# Mutating a minibinder against a putative lumazine-binding protein

Target, a putative lumazine-binding protein from Chryseolinea: METTISTLVENYVSALAQRSVETIDSLLHPEFKVIVNKSVPHQLSAFLSKTNYLDMIRSGKAGGDDYQIEDLSLHVMGPTAMAQYTLRGRQTIMHVFLQLIQEGEDWRIVSNMPYVTACAHA

Starting binder, 87 residues: MEKEFKKLIELAEEAEKNGGDKSEVKEFLKSLSLKEVIELQKLYQAYIFIMIAEGPEYDVKELKELAKEMDELFEEAKKFIKEKEKQ

Folding the sequences together gives this model.
Amino acid sequence: METTISTLVENYVSALAQRSVETIDSLLHPEFKVIVNKSVPHQLSAFLSKTNYLDMIRSGKAGGDDYQIEDLSLHVMGPTAMAQYTLRGRQTIMHVFLQLIQEGEDWRIVSNMPYVTACAHA
Amino acid sequence: MEKEFKKLIELAEEAEKNGGDKSEVKEFLKSLSLKEVIELQKLYQAYIFIMIAEGPEYDVKELKELAKEMDELFEEAKKFIKEKEKQ
């Protein structure tokens, strides 16, 4: 179970790096949200839909970096799971919580809740 | 709200291509309800955050300045709509 979910996380990050929209679409639940709360530069909260996130990737507004996954940890509770990791890109260090559910035999990501610690190294 | 958000993004991108003239963005926002402008502001800020976090081709300083500029347009539209509703 953990190997399946860790492989899914690696596939998601790899697909994001390649901007492989069809692959990402298959890994995300139809109700997927990016949950942004009080993030630099602004103090607002928003839930960005799967459609909007895929459009950002398709148009080059997201993805395409040489990402490094660090400190991946998983918590699995029956057909529900959480993944936590640090994603290091060229300009930012992002701390990610993913929530996943299993429907039938398939696991899918239902949310991405990121937090950025400012990175001035790019 | 997806239609309105998509329209906002299109207009903002056109403005960047045309030297940063936000006139069409301003007029679009003024045509909306107060609730719609508030929600679009939230979505746009998340959109810029994701560009900063996951978009390696963009200059973070320029994105922060864009976010600030757009926030001012959102605030102007909210003020305009509130004044219009009192009339």
């Amino acid at each position: 179970m953990e190997t399946t979910i860790s492989t899914l996380v690696e596939n998601y990050v790899s697909a994001l790096a390649q901007r492989s929209v069809e692959t990402i679409d298959s890994l995300l639940h139809p109700e997927f949200k990016v949950i942004v709360n009080k993030s630099v530069p602004h103090q607002l909260s928003a839930f960005l839909s799967k459609t909007n996130y895929l459009d950002m990737i398709r148009s080059g507004k997201a993805g395409g970096d040489d990402y490094q996954i660090e400190d991946l940890s998983l918590h699995v509770m029956g057909p529900t799971a959480m993944a936590q990791y640090t994603l290091r890109g060229r300009q930012t260090i992002m701390h990610v919580f993913l929530q996943l559910i299993q429907e039938g035999e398939d696991w899918r990501i239902v949310s991405n809740m990121p937090y950025v610690t400012a990175c001035a190294h790019a | 709200m997806e239609k309105e958000f998509k329209k906002l993004i299109e207009l903002a991108e056109e403005a960047e291509k045309n030297g940063g003239d936000k006139s069409e963005v301003k007029e679009f926002l003024k045509s909306l309800s107060l609730k719609e402008v508030i929600e679009l502001q939230k979505l746009y800020q998340a959109y810029i955050f994701i560009m900063i976090a996951e978009g390696p081709e963009y200059d973070v300083k320029e994105l922060k300045e864009l976010a600030k500029e757009m926030d001012e347009l959102f605030e102007e539209a909210k003020k305009f709509i509130k004044e219009k509703e009192k009339q």

The target's site combines nonpolar side chains (V34, V36, L48, M56, M94, V116) with loops bearing R19, K61 and Q91. The binder meets it mainly through helix 3 and the following loop. All structures and effects here come from a structural model and, though plausible, are untested by experiment.

Mutations always refer to the binder. Each mutant is built on and compared with the best design so far, initially the starting binder.

## Mutant 1

Q: Q45 in helix 3 rests against target H42, and A67 in helix 4 grazes target P41. What does Q45→E/A67→T do?

A: Predicted binding is essentially unchanged, so neither mutation is kept. E45 hydrogen-bonds to target H42 and touches target L44, while T67 makes no lasting contact. The new bond brings no evident net gain.

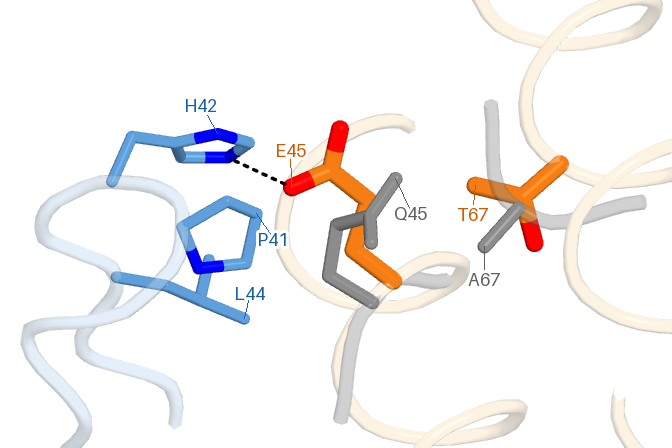
Q45→E/A67→T near target P41, H42 and L44, with old side chains gray, new ones orange and target residues blue. Here and below, any dashes link polar atoms that lie close in one sampled model; only those that persist from model to model count as bonds in the text.

## Mutant 2

Q: In helix 3, A46 touches target V36, and Y47 lies against target M56 and K61. How does A46→S/Y47→F fare?

A: It is expected to reduce affinity and is dropped. Both positions retain their partners, and S46 adds target L48. Placing a hydroxyl among nonpolar groups may be costly, as may removing the tyrosine's.

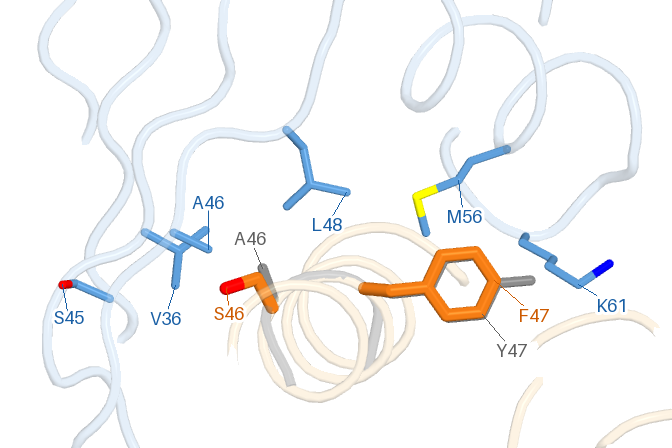
A46→S/Y47→F with target V36, L48, M56 and K61.

## Mutant 3

Q: In helix 3, M51 touches target K61, while E54 hydrogen-bonds to target Y53 and, through its backbone, to target G63 and Y67. What follows from M51→Q/E54→F?

A: The pair is predicted to diminish binding sharply and is discarded. Q51 still meets target K61. F54 keeps the backbone bonds and reaches target L16 and P114, but cannot bond to target Y53. That loss may matter, though Q51 could also contribute.

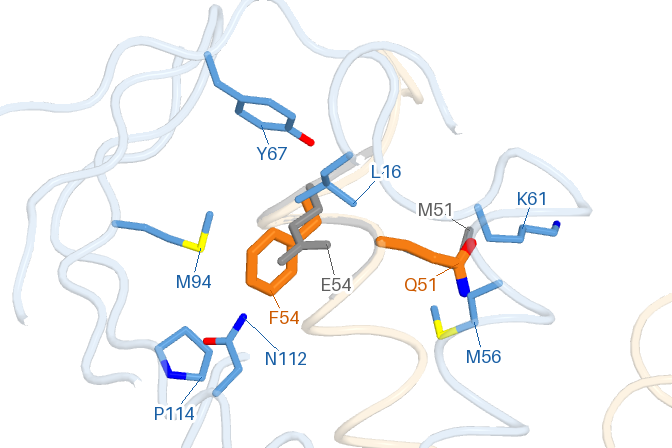
M51→Q/E54→F with target L16, K61, Y67, M94 and P114.

## Mutant 4

Q: Loop residue P56 sits against target G64 and D65, and its backbone bonds to target Q91. What about P56→Q?

A: Affinity is expected to fall, so proline stays. Q56 hydrogen-bonds to target R90 and the backbone of target G64, but loses target D65 and Q91. Fixing a long, flexible polar side chain in place may cost more than these bonds return.

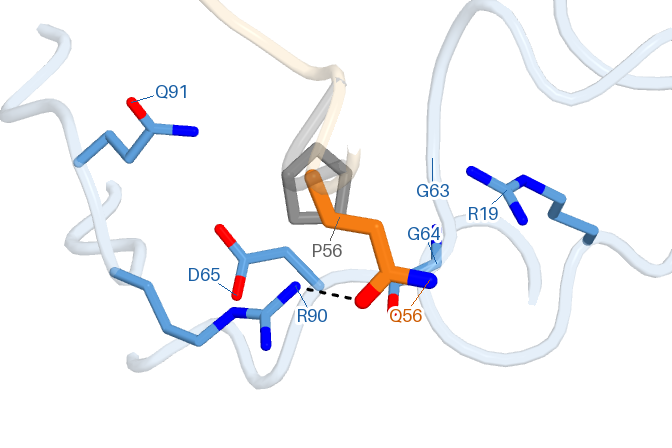
P56→Q with target G64, D65, R90 and Q91.

## Mutant 5

Q: With P56 beside target G64, D65 and Q91, and A67 skimming target P41, what does P56→F/A67→G do?

A: Predicted affinity holds level, and the pair is not adopted. F56 preserves proline's contacts and adds target R90, while G67 has no regular partner. The loop apparently has room for a ring.

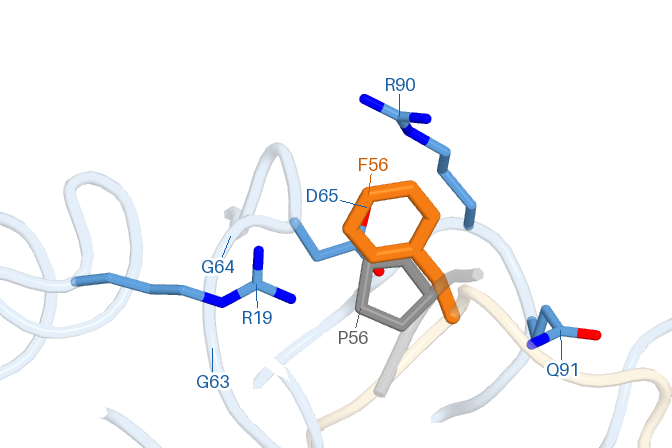
P56→F with target G64, D65, R90 and Q91.

## Mutant 6

Q: In helix 3, K42 leans on target L44, and the backbone of A53 bonds to target T92. How does K42→F/A53→P fare?

A: Predicted binding drops steeply, and both mutations are rejected. The model cannot place this binder reliably, so its contacts are unknown. Proline lacks a backbone NH and may distort the helix, but F42 cannot be ruled out.

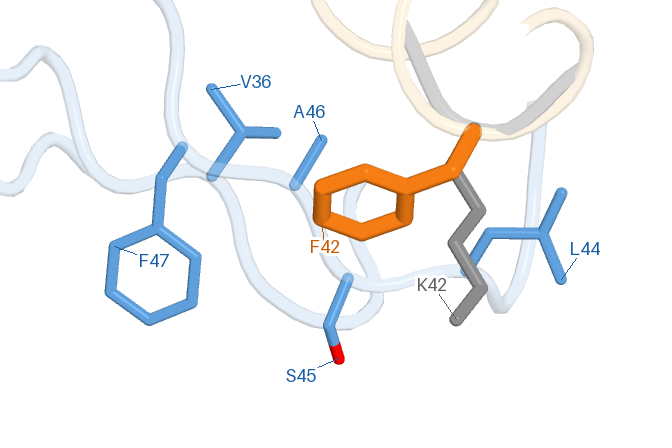
K42→F near target L44, S45 and A46, with the mutant overlaid on the earlier design's pose.

## Mutant 7

Q: E2 in helix 1 hydrogen-bonds to target S49, and F49 in helix 3 nestles against target V36, S39, P114 and V116. What does E2→D/F49→Y do?

A: It is predicted to boost binding and becomes the best design so far. D2 bonds to target N52 instead. Y49 touches target V36, K38 and V116 and hydrogen-bonds to the V116 backbone. Its hydroxyl plausibly anchors the ring, although the two mutations are not separated.

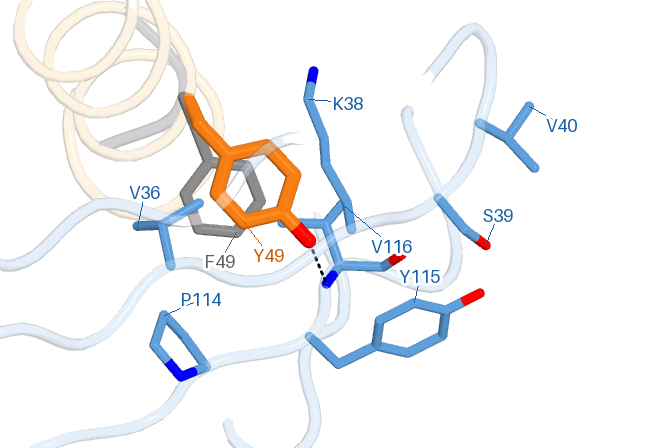
F49→Y with target V36, K38, S39, P114 and V116.

## Mutant 8

Q: E54 bonds to target Y53, G63 and Y67, while loop residue Y58 touches target K61 and bonds to target Q91 through its backbone. What follows from E54→D/Y58→V?

A: Little change in affinity is expected, and neither is retained. D54 loses target Y53 but adds a bond to the backbone of target G63, and V58 only brushes target Q91. The shorter acid seems to compensate with nearer partners.

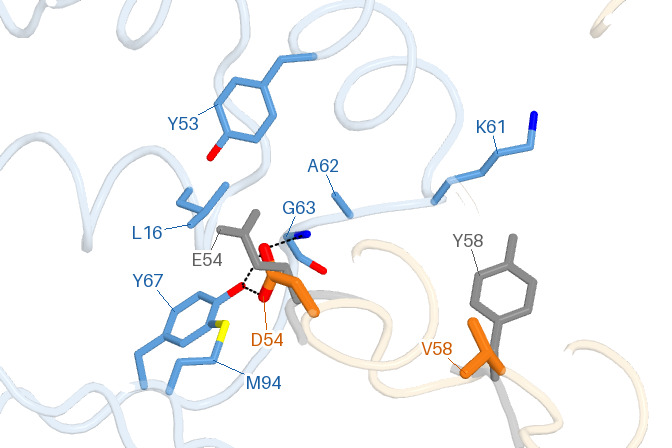
E54→D/Y58→V with target Y53, K61, G63 and Y67.

## Mutant 9

Q: K42 now just skims target L44, S45 and A46, and M51 touches target K61. What about K42→Y/M51→D?

A: This mutant is expected to reduce affinity greatly and is dropped. Y42 lies against target L44, and D51 meets target K61 without a salt bridge. The contacts explain little, though aspartate favors helices less than methionine does.

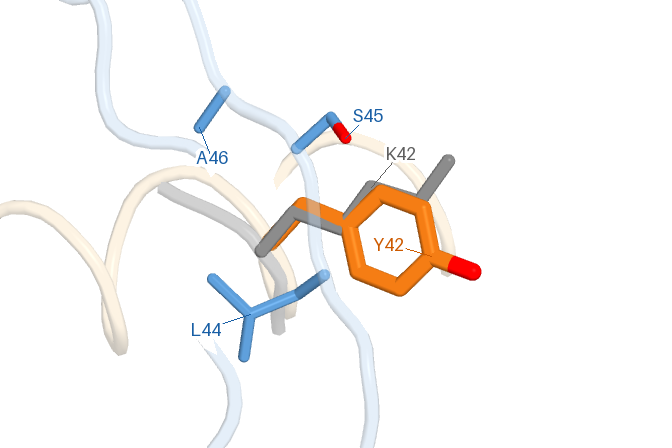
K42→Y with target L44, S45 and A46.

## Mutant 10

Q: D2 bonds to target N52, P56 contacts target G64, D65 and Q91, and the binder's own K61 in helix 4 grazes target H121 and A122. How does D2→E/P56→G/K61→D fare?

A: Predicted binding hardly moves, so the best design so far stands. E2 bonds to target S49 and N52, G56 keeps only the backbone bond to target Q91, and D61 has no persistent contact. Either acid seems acceptable at position 2, which indirectly points to Y49 for mutant 7's gain.

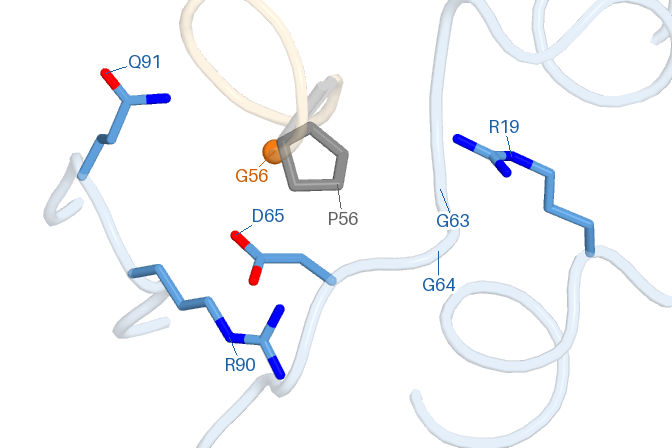
P56→G with target G64, D65 and Q91.

## Mutant 11

Q: Q45 in helix 3 now rests on target L44. What does Q45→G do?

A: It is expected to enhance affinity and is carried forward. G45 only brushes target S39 and V40, but binder Q41, K42 and D71 gain contacts with target H42, L44 and P41, respectively. Removing the side chain may let this target loop settle closer, which glutamate, as long as glutamine, would not allow.

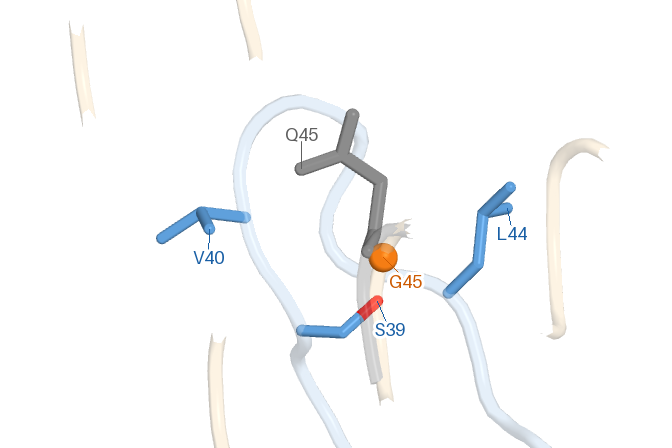
Q45→G with target S39, V40 and L44.

## Mutant 12

Q: In helix 3, K42 touches target L44 and I48 has no regular partner, while loop residue E57 forms a salt bridge with target R19. What follows from K42→L/I48→L/E57→K?

A: A large loss of binding is predicted, and all three are discarded. L42 keeps target L44, and L48 stays out of contact. K57 loses the bridge, and binder P56 loses its bond to target Q91. Charge reversal near an arginine is a plausible cause, though every mutant replacing K42 has fared badly.

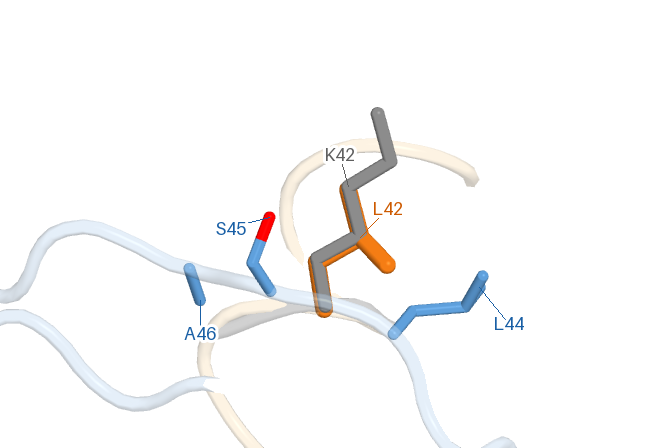
K42→L with target L44, S45 and A46.

## Mutant 13

Q: In helix 1, F5 touches target L48 and N52, and E13 forms a salt bridge with target K61. Loop residue P56 contacts target D65 and Q91. What about F5→L/E13→D/P56→S?

A: Together they are predicted to boost binding, giving a new best design so far. L5 retains only target N52, and D13 preserves the bridge. S56 hydrogen-bonds to target R19 and the backbone of target G63, while binder V60 now bonds to target Q91. Serine may form bonds with less flexibility to lose than glutamine, but its share is not isolated.

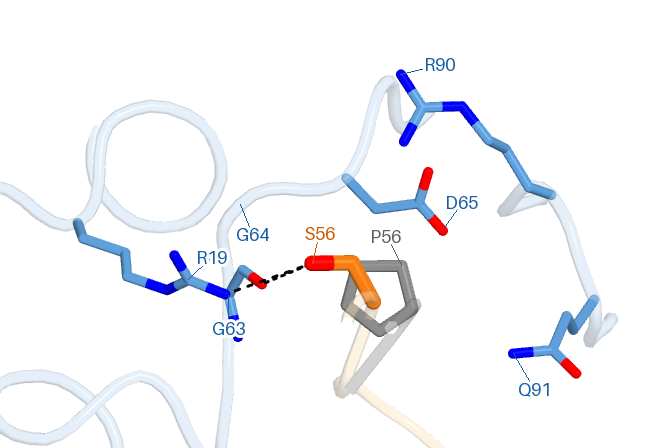
P56→S with target R19, G63, D65 and Q91.

## Mutant 14

Q: Loop residue L32 and I81 in helix 4 make no lasting target contact, and loop residue D59 grazes target Q91. How does L32→S/D59→T/I81→V fare?

A: Expected affinity is about the same, and none is kept. The new residues remain equally peripheral. Binder S56 loses its bonds to target R19 and G63, which suggests these are not essential.

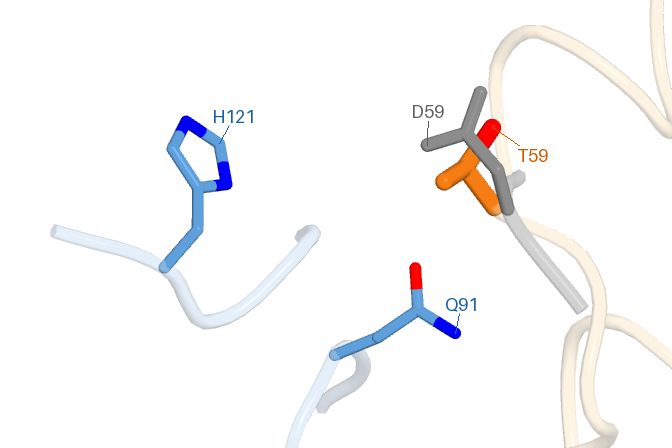
D59→T with target Q91 and H121.

## Mutant 15

Q: A12 in helix 1 has no regular target partner, and D59 skims target Q91. What does A12→V/D59→T do?

A: It is predicted to diminish binding and is set aside. Neither position gains a contact, and binder E57 loses its bridge to target R19. Since T59 was tolerated in mutant 14, the branched V12 is the likelier cause, perhaps by disturbing the binder's fold.

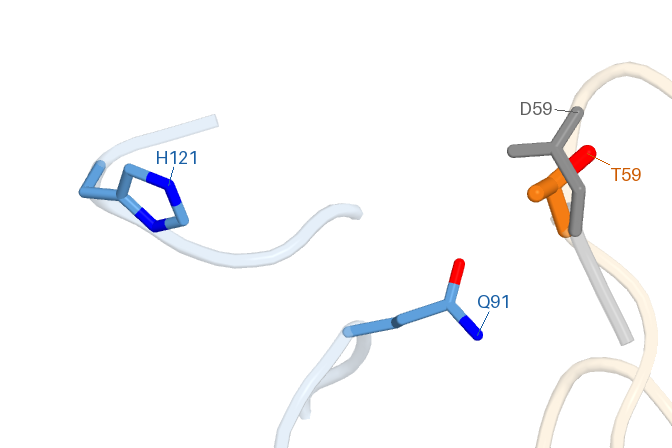
D59→T beside target Q91 and H121.

## Mutant 16

Q: A53 in helix 3 touches target M94, and its backbone bonds to target T92. What follows from A53→D?

A: Lower affinity is expected, so alanine stays. D53 loses the backbone bond and lies against target M94, P114 and V116, while binder E54 loses target M94. A charge among these nonpolar groups probably sheds water without compensation.

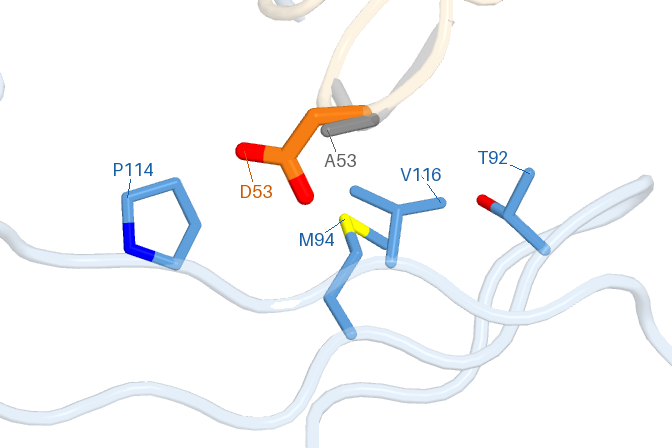
A53→D with target T92, M94, P114 and V116.

## Mutant 17

Q: In helix 3, L43 touches target L48, and I50 nestles among target V34, V36, L48, Y53 and M56. E57 pairs with target R19. What about L43→Q/I50→S/E57→K?

A: The mutant is predicted to diminish binding and is rejected. Q43 bonds to the backbone of target F47, S50 retains only target M56, and K57 loses the salt bridge. Both the emptied nonpolar patch and the reversed charge may contribute.

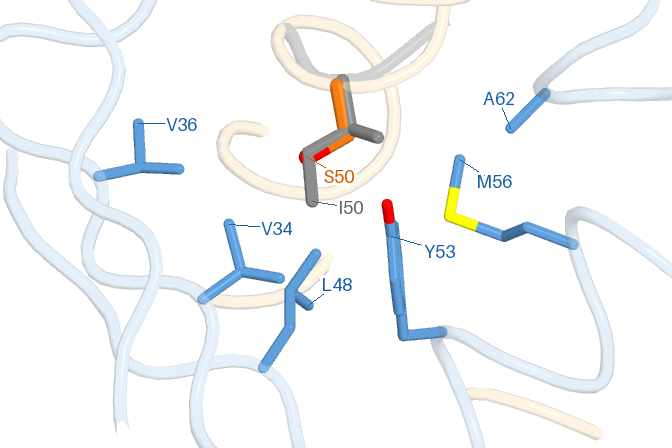
I50→S with target V34, V36, L48, Y53 and M56.

## The resulting design

Mutant 13 is the overall best, carrying E2→D/F5→L/E13→D/Q45→G/F49→Y/P56→S. Its interface is modelled with confidence, and its predicted binding is far stronger than the starting binder's.

Final binder: MDKELKKLIELADEAEKNGGDKSEVKEFLKSLSLKEVIELQKLYGAYIYIMIAEGSEYDVKELKELAKEMDELFEEAKKFIKEKEKQ

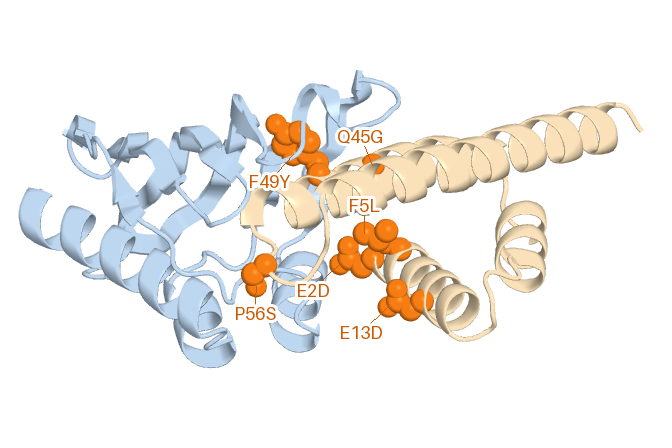
The final complex, with the target pale blue, the binder pale orange and side chains that differ from the start as orange spheres.

## What this target wants

The predictions favor a largely nonpolar face on binder helix 3: leucine at 43, alanine at 46, isoleucine at 50 against target V34, V36 and L48, and Y47 and M51 against target K61. Tyrosine at 49 adds a bond to the backbone of target V116. The clearest lessons, from single mutations, are glycine at 45 and alanine rather than aspartate at 53.

Around this face, the predictions favor acids at binder 13 for target K61, at 57 for target R19, and at 2 and 54 for hydrogen bonds. Serine appears at 56 in the best design, although proline, phenylalanine and glycine seem tolerated.

The model disfavors glutamine at binder 56 and a negative charge at 53. With less certainty, because these mutations came in groups, it also disfavors replacing K42, polar residues at 46, 50 or 51, valine at 12, proline at 53, phenylalanine at 54 and lysine at 57.